# Fitting a helical minibinder to a RES domain-containing protein

An exposed hydrophobic patch bordered by arginines poses a double problem: a binder has to cover the nonpolar side chains while leaving the nearby charges access to water or a polar partner. The target here, a RES domain-containing protein from Burkholderiales, presented such a site, spread over a helix and neighboring strands and loops. All structures and binding changes described here were predicted by computation, and none was observed experimentally.

Target sequence: MNLTDLNPPFIELPDQQSWYRIQRTSWRKGSVRTRGFILPPYGVPIGRFDLPDESTAYLADSELTAMYEAIFRRDALSYTLDQLRERTLIEFRTAPGIRLVDLRGLEEQYPVLQSERSKSTQAFAADARKAGAHGVMFASAQHPYHACICLFERAISRMAKFTSMPLVQPGSDRLHRSVVLAALRSQVAVVP

Starting minibinder, 85 residues: SKEFYEEVVESLGENLAAILEIFKKNGAREAFIRLKFLQQSLALYEGHMEDDAVPETEKLLKKFKKKFKKEYKKVEKEDKKEKGQ

Computed backbone of the complex, before any changes:
């Protein structure tokens, strides 16, 4: 499956639009650190739209979408504070000129687009990048009617870190307000 | 913030309603476990709530526990009748 077969629309992101990512608080060996992102090493594509020869970054359209995509994905009854302490919520802002292939609304016609680790979606991402796209926009599986994006390096370089909030306040047990809301809405408890 | 507090209280109400539905469909034991976890979570969340917001959430939880105990006794009584026959 490729860009020509799908013929998806393109969308340009507004300037200074907020996009949200939950990532590790601290860098670890082998990770790529750029523009406030902490990204896995490339070379072995794992994510849906990963590229073999450059970094990709996944972001969500809101704090809650990021929480559902990165944290509250399971039918677990609870999560512990220790599981949350290692994570930070980063708000990134766009610069002008980020142009994405928009896959939202195509998932029902093309079920392969819903695979998180399909060779088909990674081949599509490579095709989109070759065609000059800066990334892909897709529907959040974890938060209906919300969007996620996968940014290629060209778009990553155009993002700016705006805010950075640990999920658990350092030196205490106090949770970030978005964690509280996401946990309550997911009906999943956070316990010591 | 008042907006955050209002969202917490609303979501708490939804959590409690969902626990009552689990009680009706899946039984008291599952509902008790979820209620216990929710109470533990609420203790952690208190640090985020302003002083005047805490009494309203405690009031809502107290009212729900009272209602839940009544429903629990009803189901326990019905279970004994069915198993005793």
């Amino acid at each position: 499956m490729n860009l020509t077969d799908l013929n998806p629309p393109f969308i340009e992101l507004p300037d200074q639009q907020s996009w949200y990512r939950i990532q590790r608080t601290s860098w670890r060996k082998g990770s790529v650190r750029t523009r406030g992102f902490i990204l896995p090493p490339y070379g072995v594509p794992i994510g849906r739209f990963d590229l073999p020869d450059e970094s990709t970054a996944y972001l969500a359209d809101s704090e809650l979408t990021a929480m559902y995509e990165a944290i509250f994905r399971r039918d677990a009854l609870s999560y512990t504070l220790d599981q949350l302490r290692e994570r930070t919520l980063i708000e990134f802002r766009t610069a002008p000129g980020i142009r994405l292939v928009d896959l939202r609304g195509l998932e029902e016609q093309y079920p392969v687009l819903q695979s998180e680790r399909s060779k088909s979606t990674q081949a599509f991402a490579a095709d989109a990048r070759k065609a000059g796209a800066h990334g892909v926009m897709f529907a959040s599986a974890q938060h209906p009617y919300h969007a996620c994006i996968c940014l290629f390096e060209r778009a990553i370089s155009r993002m700016a870190k705006f805010t950075s909030m640990p999920l658990v306040q350092p030196g205490s047990d106090r949770l970030h307000r978005s964690v509280v809301l996401a946990a309550l809405r997911s009906q999943v408890a956070v316990v010591p | 913030s008042k907006e955050f507090y209002e969202e917490v209280v609303e979501s708490l109400g939804e959590n409690l309603a969902a626990i009552l539905e689990i009680f009706k469909k899946n039984g008291a034991r599952e509902a008790f476990i979820r209620l216990k976890f929710l109470q533990q979570s609420l203790a952690l969340y208190e640090g985020h709530m302003e002083d005047d917001a805490v009494p309203e959430t405690e009031k809502l939880l107290k009212k729900f526990k009272k209602k839940f105990k009544k429903e629990y006794k009803k189901v326990e009584k019905e279970d004994k009748k069915e198993k005793g026959q």

At the start, the binder's first helix laid F4, E7, V8 and S11 along the target helix bearing R177, V180, L181, L184 and R185. Its second helix covered the target's strands with F37, Q40 and L44, set Y45 against target L175, V180 and L184, and reached the target loop around R174. Each design was compared with the parent sequence, meaning the best one up to that point.

## The target helix and its arginines

The first design combined F4→Q with G47→Y, and predicted affinity fell sharply. Binder F4 had rested against target R177, V180 and L181, while the backbone of G47 had hydrogen-bonded to target R174. The variant could not be placed reliably on the target. Polar glutamine may have covered the patch poorly, or tyrosine may have crowded the loop, but the two effects could not be separated.

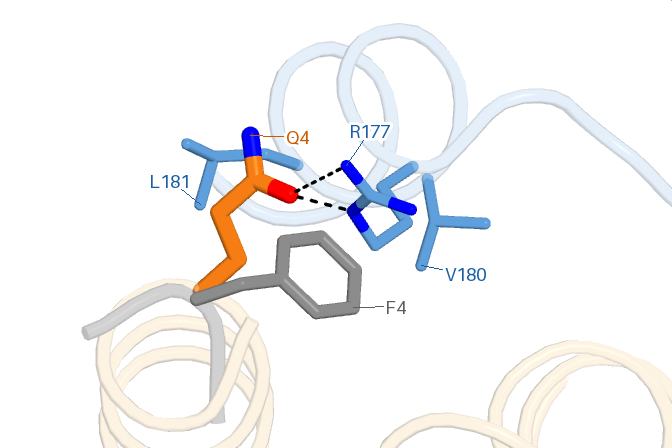
The F4→Q swap beside target R177, V180 and L181, with the old side chain in gray, the new one in orange and target residues in blue. The close-ups each come from a single predicted structure, whose polar contacts are dashed; the discussion ignores those that don't recur across predictions.

With V8→I alone, predicted affinity rose greatly. Valine had touched only target L184, whereas isoleucine, larger by a methylene group, also reached V180 and L181, probably burying more nonpolar surface. Elsewhere, binder D51 gained a salt bridge to target R174, and binder L44 lost contact with target V191 and P192. This design became the parent sequence.

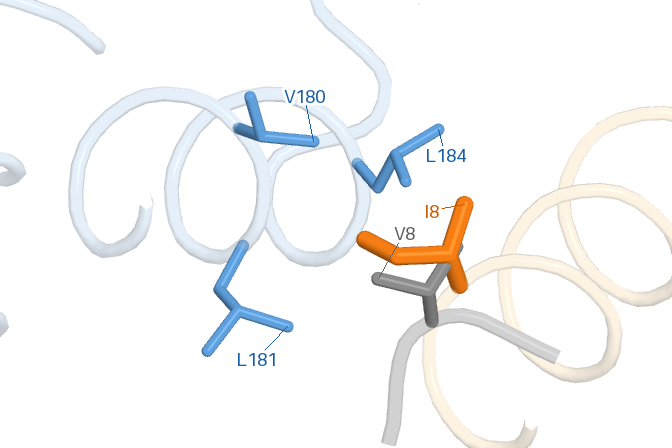
The V8→I swap with target V180, L181 and L184.

Pairing I8→Q with A18→S gave a design that ranked far lower, and no dependable binding arrangement emerged. Binder A18 had only grazed target Q187, while I8 had sat among V180, L181 and L184. Burying an amide without hydrogen-bond partners is costly, so glutamine was the likelier cause, although it was not tested alone.

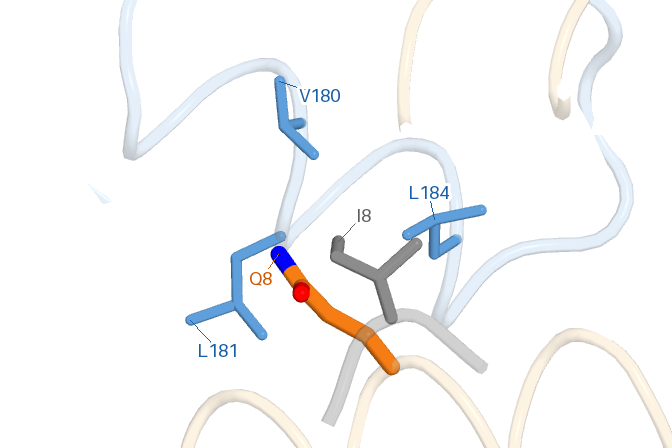
The I8→Q swap beside target V180, L181 and L184.

The swaps F4→M and I8→F were together computed to be strongly unfavorable. The old residues had jointly covered target R177, V180, L181 and L184; where the new ones lay was uncertain. Both replacements were nonpolar, suggesting that shape mattered as well as hydrophobicity. Methionine lacked the flat ring of F4, and a ring at position 8 may have been awkward in this setting.

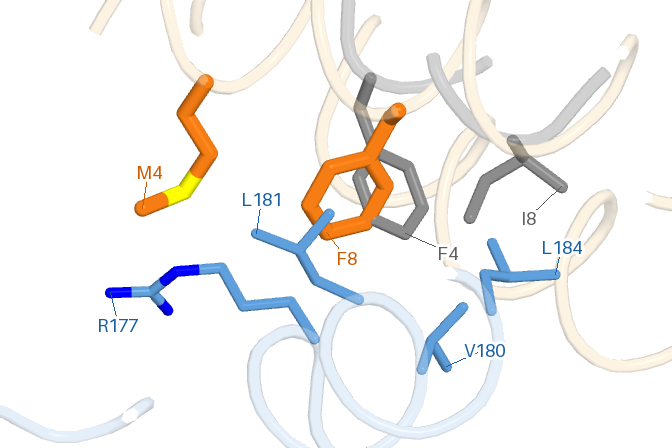
The I8→F and F4→M swaps with target R177, V180, L181 and L184.

A design carrying E7→D and D52→P also ranked far lower. The shorter D7 retained both the contact with target L181 and the salt bridge to R185. Proline, however, gave up the salt bridge between binder D52 and target R177, and neighboring D51 lost its bridge to target R174. Lost charge pairing, perhaps with distortion of the second helix, offered a plausible explanation, though D7 may have contributed.

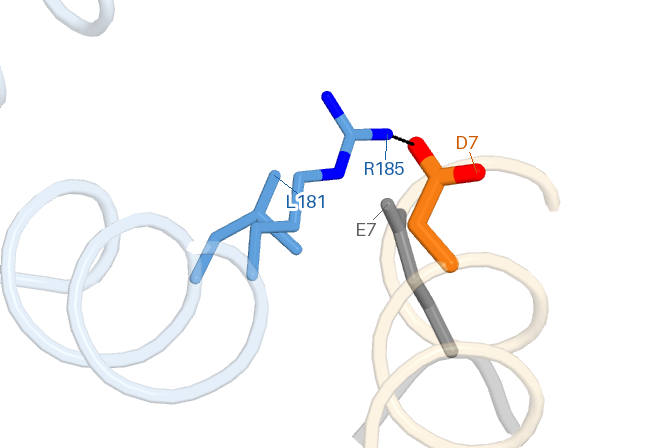
The E7→D swap near target L181 and R185.

## The target loop and the adjoining helix face

The single swap H48→A left predicted affinity essentially unchanged. Histidine had leaned on target R174 and hydrogen-bonded to the backbone of L175, whereas alanine simply touched L175. Meanwhile, binder L44 regained target V191 and P192, and binder Y45 formed a hydrogen bond to the backbone of target V190. These gains may have offset the loss. The parent sequence was retained.

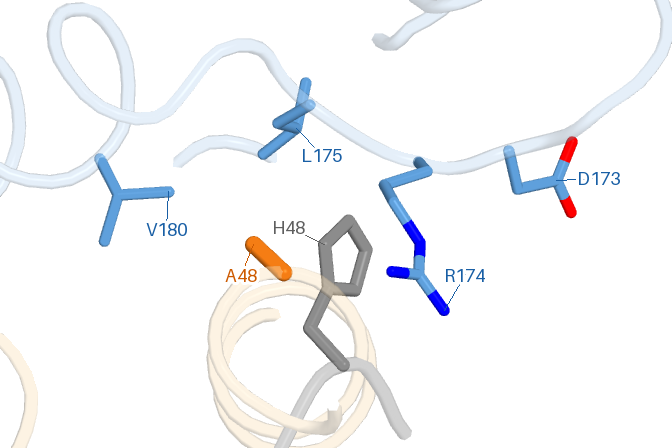
The H48→A swap with target D173, R174, L175 and V180.

When F4→W, S11→A, G47→K and H48→A were made together, predicted affinity rose. W4 lay against target R177 without phenylalanine's contact to L181, and A11 touched target L184 as serine had. K47 and A48 only skimmed the target. Binder N15 shifted its packing from target Q187 to L184, which I8 released, and binder L44 moved from target L81 to V191 and P192. Alanine favors helices and suits a leucine neighbor better than serine does, but no individual swap could be credited. All four entered the parent sequence.

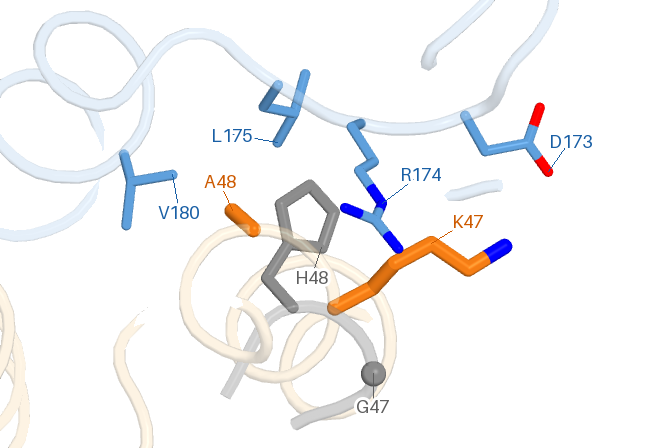
The H48→A and G47→K swaps beside target D173, R174, L175 and V180.

On this background, I8→F with I19→S was computed to be neutral and was not kept. F8 touched target V180 and L184 where isoleucine had touched V180 and L181, and position 19 remained at the fringe of target Q187. New contacts, including a salt bridge from binder E14 to target R185, accompanied losses at target V191 and P192. Given the steep fall when F8 accompanied M4, tolerance of this ring apparently depended on the surrounding sequence, or methionine had caused that fall.

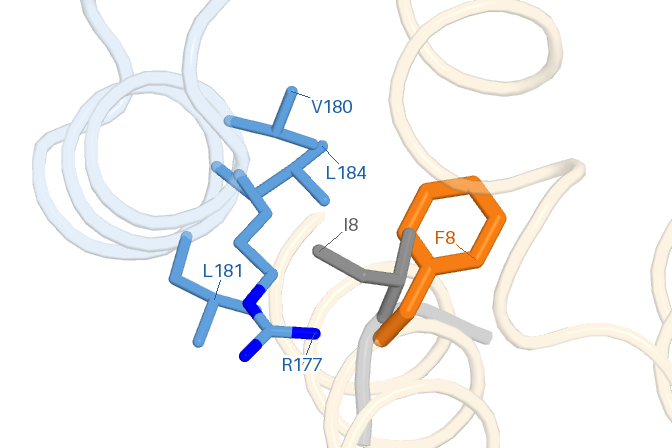
The I8→F swap with target R177, V180, L181 and L184.

Restoring two starting residues through W4→F and I8→V produced a design that ranked level with the parent sequence, which stayed in place. F4 added target L181 to the R177 contact, while V8 kept target V180 and exchanged L181 for L184. The smaller pair thus still covered the helix face. Isoleucine's earlier advantage seemed no longer essential with A11, K47 and A48 in the binder.

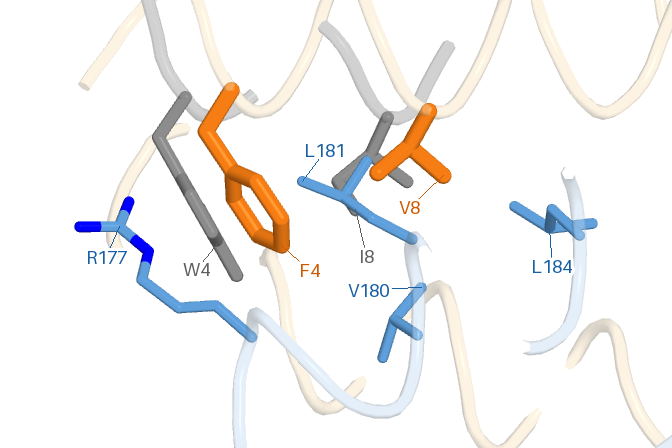
The I8→V and W4→F swaps beside target R177, V180, L181 and L184.

Combining I8→V with A43→P was computed to be favorable, and both swaps were carried forward. Valine kept isoleucine's contacts with target V180 and L181, and binder W4 now reached those residues too, possibly because its neighbor was smaller. Binder Y45 also settled against target V190. Position 43 had no persistent target contact before or after, and proline usually destabilizes a helix, so the contacts left its role unexplained.

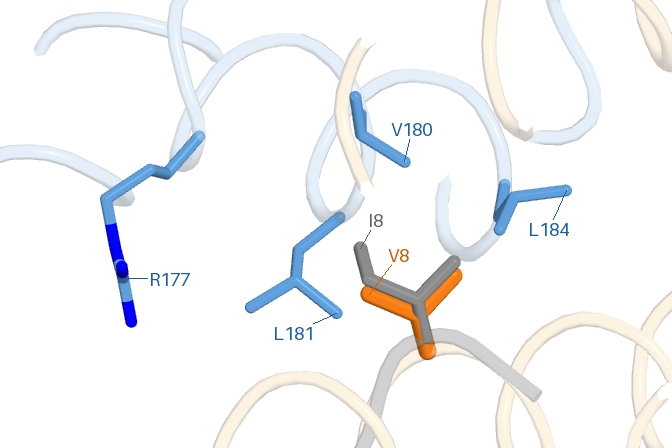
The I8→V swap with target R177, V180, L181 and L184.

Tested alone, W4→F made little difference to predicted affinity. Tryptophan had covered target R177, V180 and L181 and hydrogen-bonded to the R177 backbone. Phenylalanine kept only the packing against R177 and L181, and binder V8 lost target L181. Either ring apparently supplied most of what this position needed. W4 remained in the parent sequence.

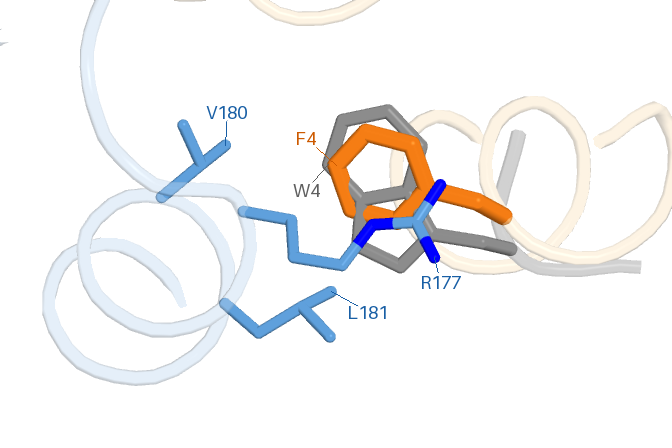
The W4→F swap near target R177, V180 and L181.

## The target strands and the polar rim

Predicted affinity fell with the combination E7→R, L38→M, L44→D and K47→R. Binder E7 had formed a salt bridge with target R185; arginine put a like charge there instead. R47 likewise approached target R174, although it hydrogen-bonded to the backbone of target S172. D44 gave up leucine's packing against target V190, V191 and P192, while position 38 was peripheral in both forms. Charge repulsion and lost nonpolar cover could each have contributed.

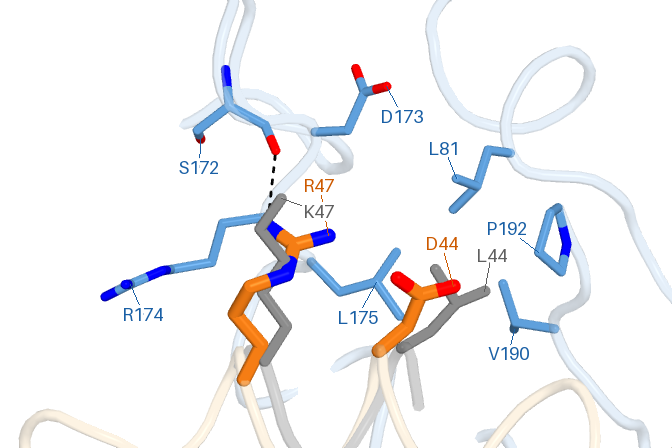
The L44→D and K47→R swaps among target L81, S172, R174, L175, V190 and P192.

The design with W4→Y, E7→L, L12→V and K47→E ranked far lower. Y4 retained target R177 and L181 but lost V180 and the backbone hydrogen bond. L7 still touched target L181 but could not pair with R185, and V12 preserved the contact with target L184. E47 merely brushed target D173 and R174, and binder D51 lost its bridge to R174. The missing salt bridges may explain part of the drop; adding an acid near an arginine had not secured a new one.

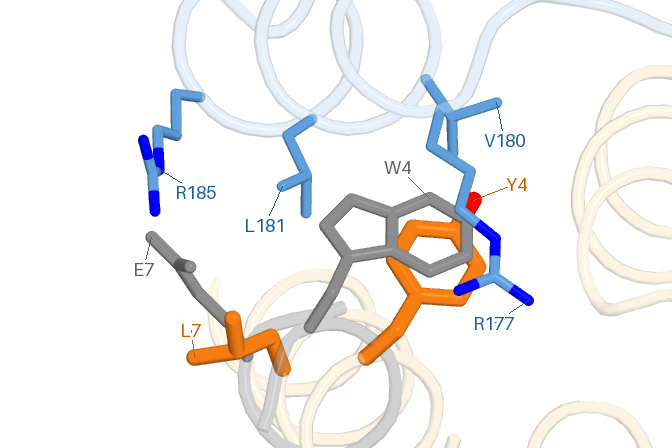
The W4→Y and E7→L swaps with target R177, V180, L181 and R185.

The pair Q40→M and E50→D left the ranking about where it was. Methionine extended glutamine's contact with target V191 to P192. Aspartate kept the salt bridge to target R174 but lost glutamate's packing against it. Both positions seemed tolerant of swaps that preserved their main interaction, and the parent sequence stood.

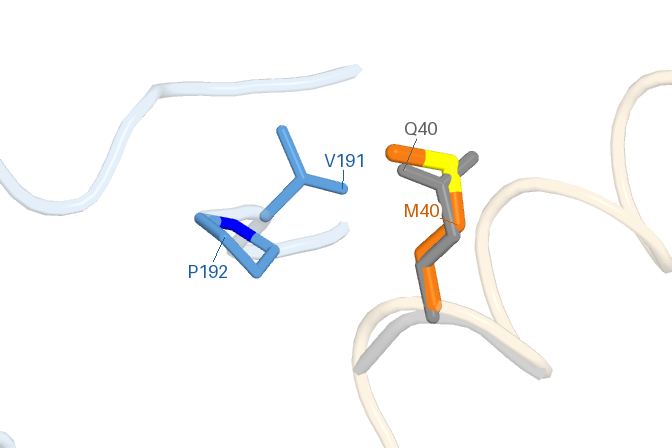
The Q40→M swap beside target V191 and P192.

L12→M was likewise computed to be neutral and was not adopted. Methionine met target L184 just as leucine had, and binder Y45 picked up a contact with target A183. Nonpolar side chains of similar size appeared interchangeable here.

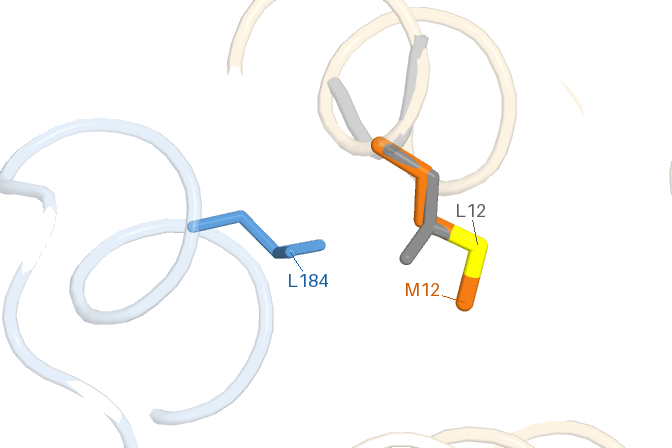
The L12→M swap next to target L184.

After I19→Y and K47→M, predicted affinity held steady. Tyrosine made fuller contact with target Q187 than isoleucine had. Methionine lay against target D173 and R174 and kept the backbone hydrogen bond to R174. However, binder E50 lost its packing against that arginine and D51 lost its salt bridge, perhaps cancelling the gains. Neither swap was kept.

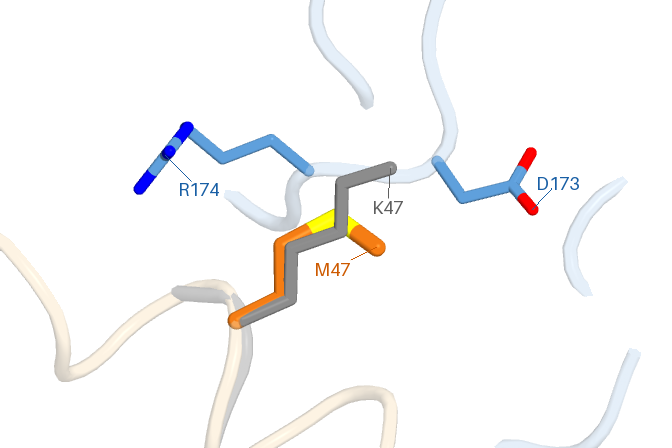
The K47→M swap with target D173 and R174.

Together, I33→V, S41→R, Y45→K and E50→D were computed to be highly unfavorable, and the binder had no trustworthy placement. Binder S41 and Y45 had both hydrogen-bonded to the backbone of target V190, with the tyrosine also covering target L175, V180, L184 and V190. Long, positively charged replacements probably suited this nonpolar center poorly. I33 had hardly reached target L77, and D50 had been tolerated earlier, making those swaps less likely causes, though none was isolated.

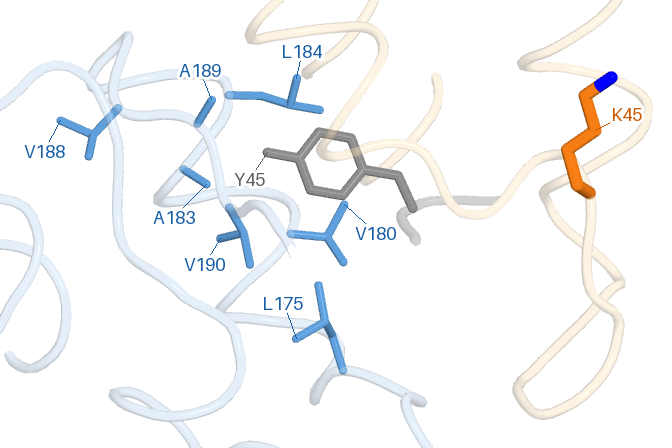
The Y45→K swap, with the variant laid onto the parent sequence's pose, among target L175, V180, A183, L184 and V190.

## The interface as a whole

The best design was the one produced by I8→V with A43→P. It ranked far higher than the start and had a confidently predicted interface. Its net changes were F4→W, S11→A, A43→P, G47→K and H48→A, position 8 having returned to valine.

Final sequence: SKEWYEEVVEALGENLAAILEIFKKNGAREAFIRLKFLQQSLPLYEKAMEDDAVPETEKLLKKFKKKFKKEYKKVEKEDKKEKGQ

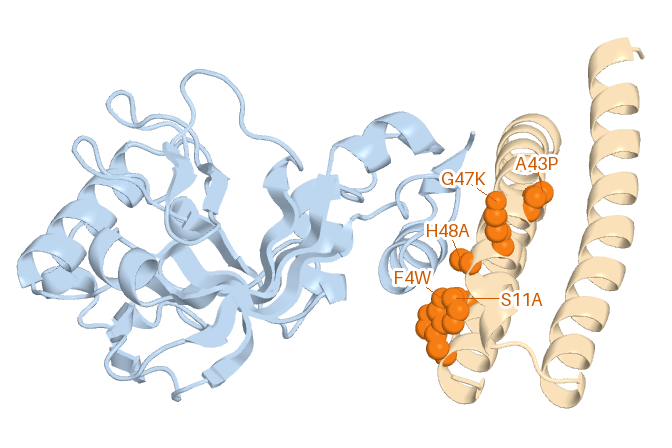
The whole final complex, with the target in pale blue, the binder in pale orange and side chains that differ from the start as orange spheres.

The predictions favored nonpolar cover over target V180, L181 and L184. On the binder, this meant tryptophan or phenylalanine at position 4, valine or isoleucine at 8 depending on its neighbors, a small residue such as alanine at 11, and leucine or methionine at 12. Toward the target's strands, the highest-ranked design used F37, L44 and Y45 for packing, with S41 and Y45 hydrogen-bonding to the backbone of target V190.

Around that center, the predictions favored acids positioned to pair with the target's arginines: binder E7 with R185, E50 and D51 with R174, and D52 with R177. Binder positions 19, 40 and 48 were more permissive. The changes to avoid, each inferred from designs with several swaps, were glutamine at 4 or 8, charged side chains at 41, 44 or 45, and removal of the acid at 7 or 52.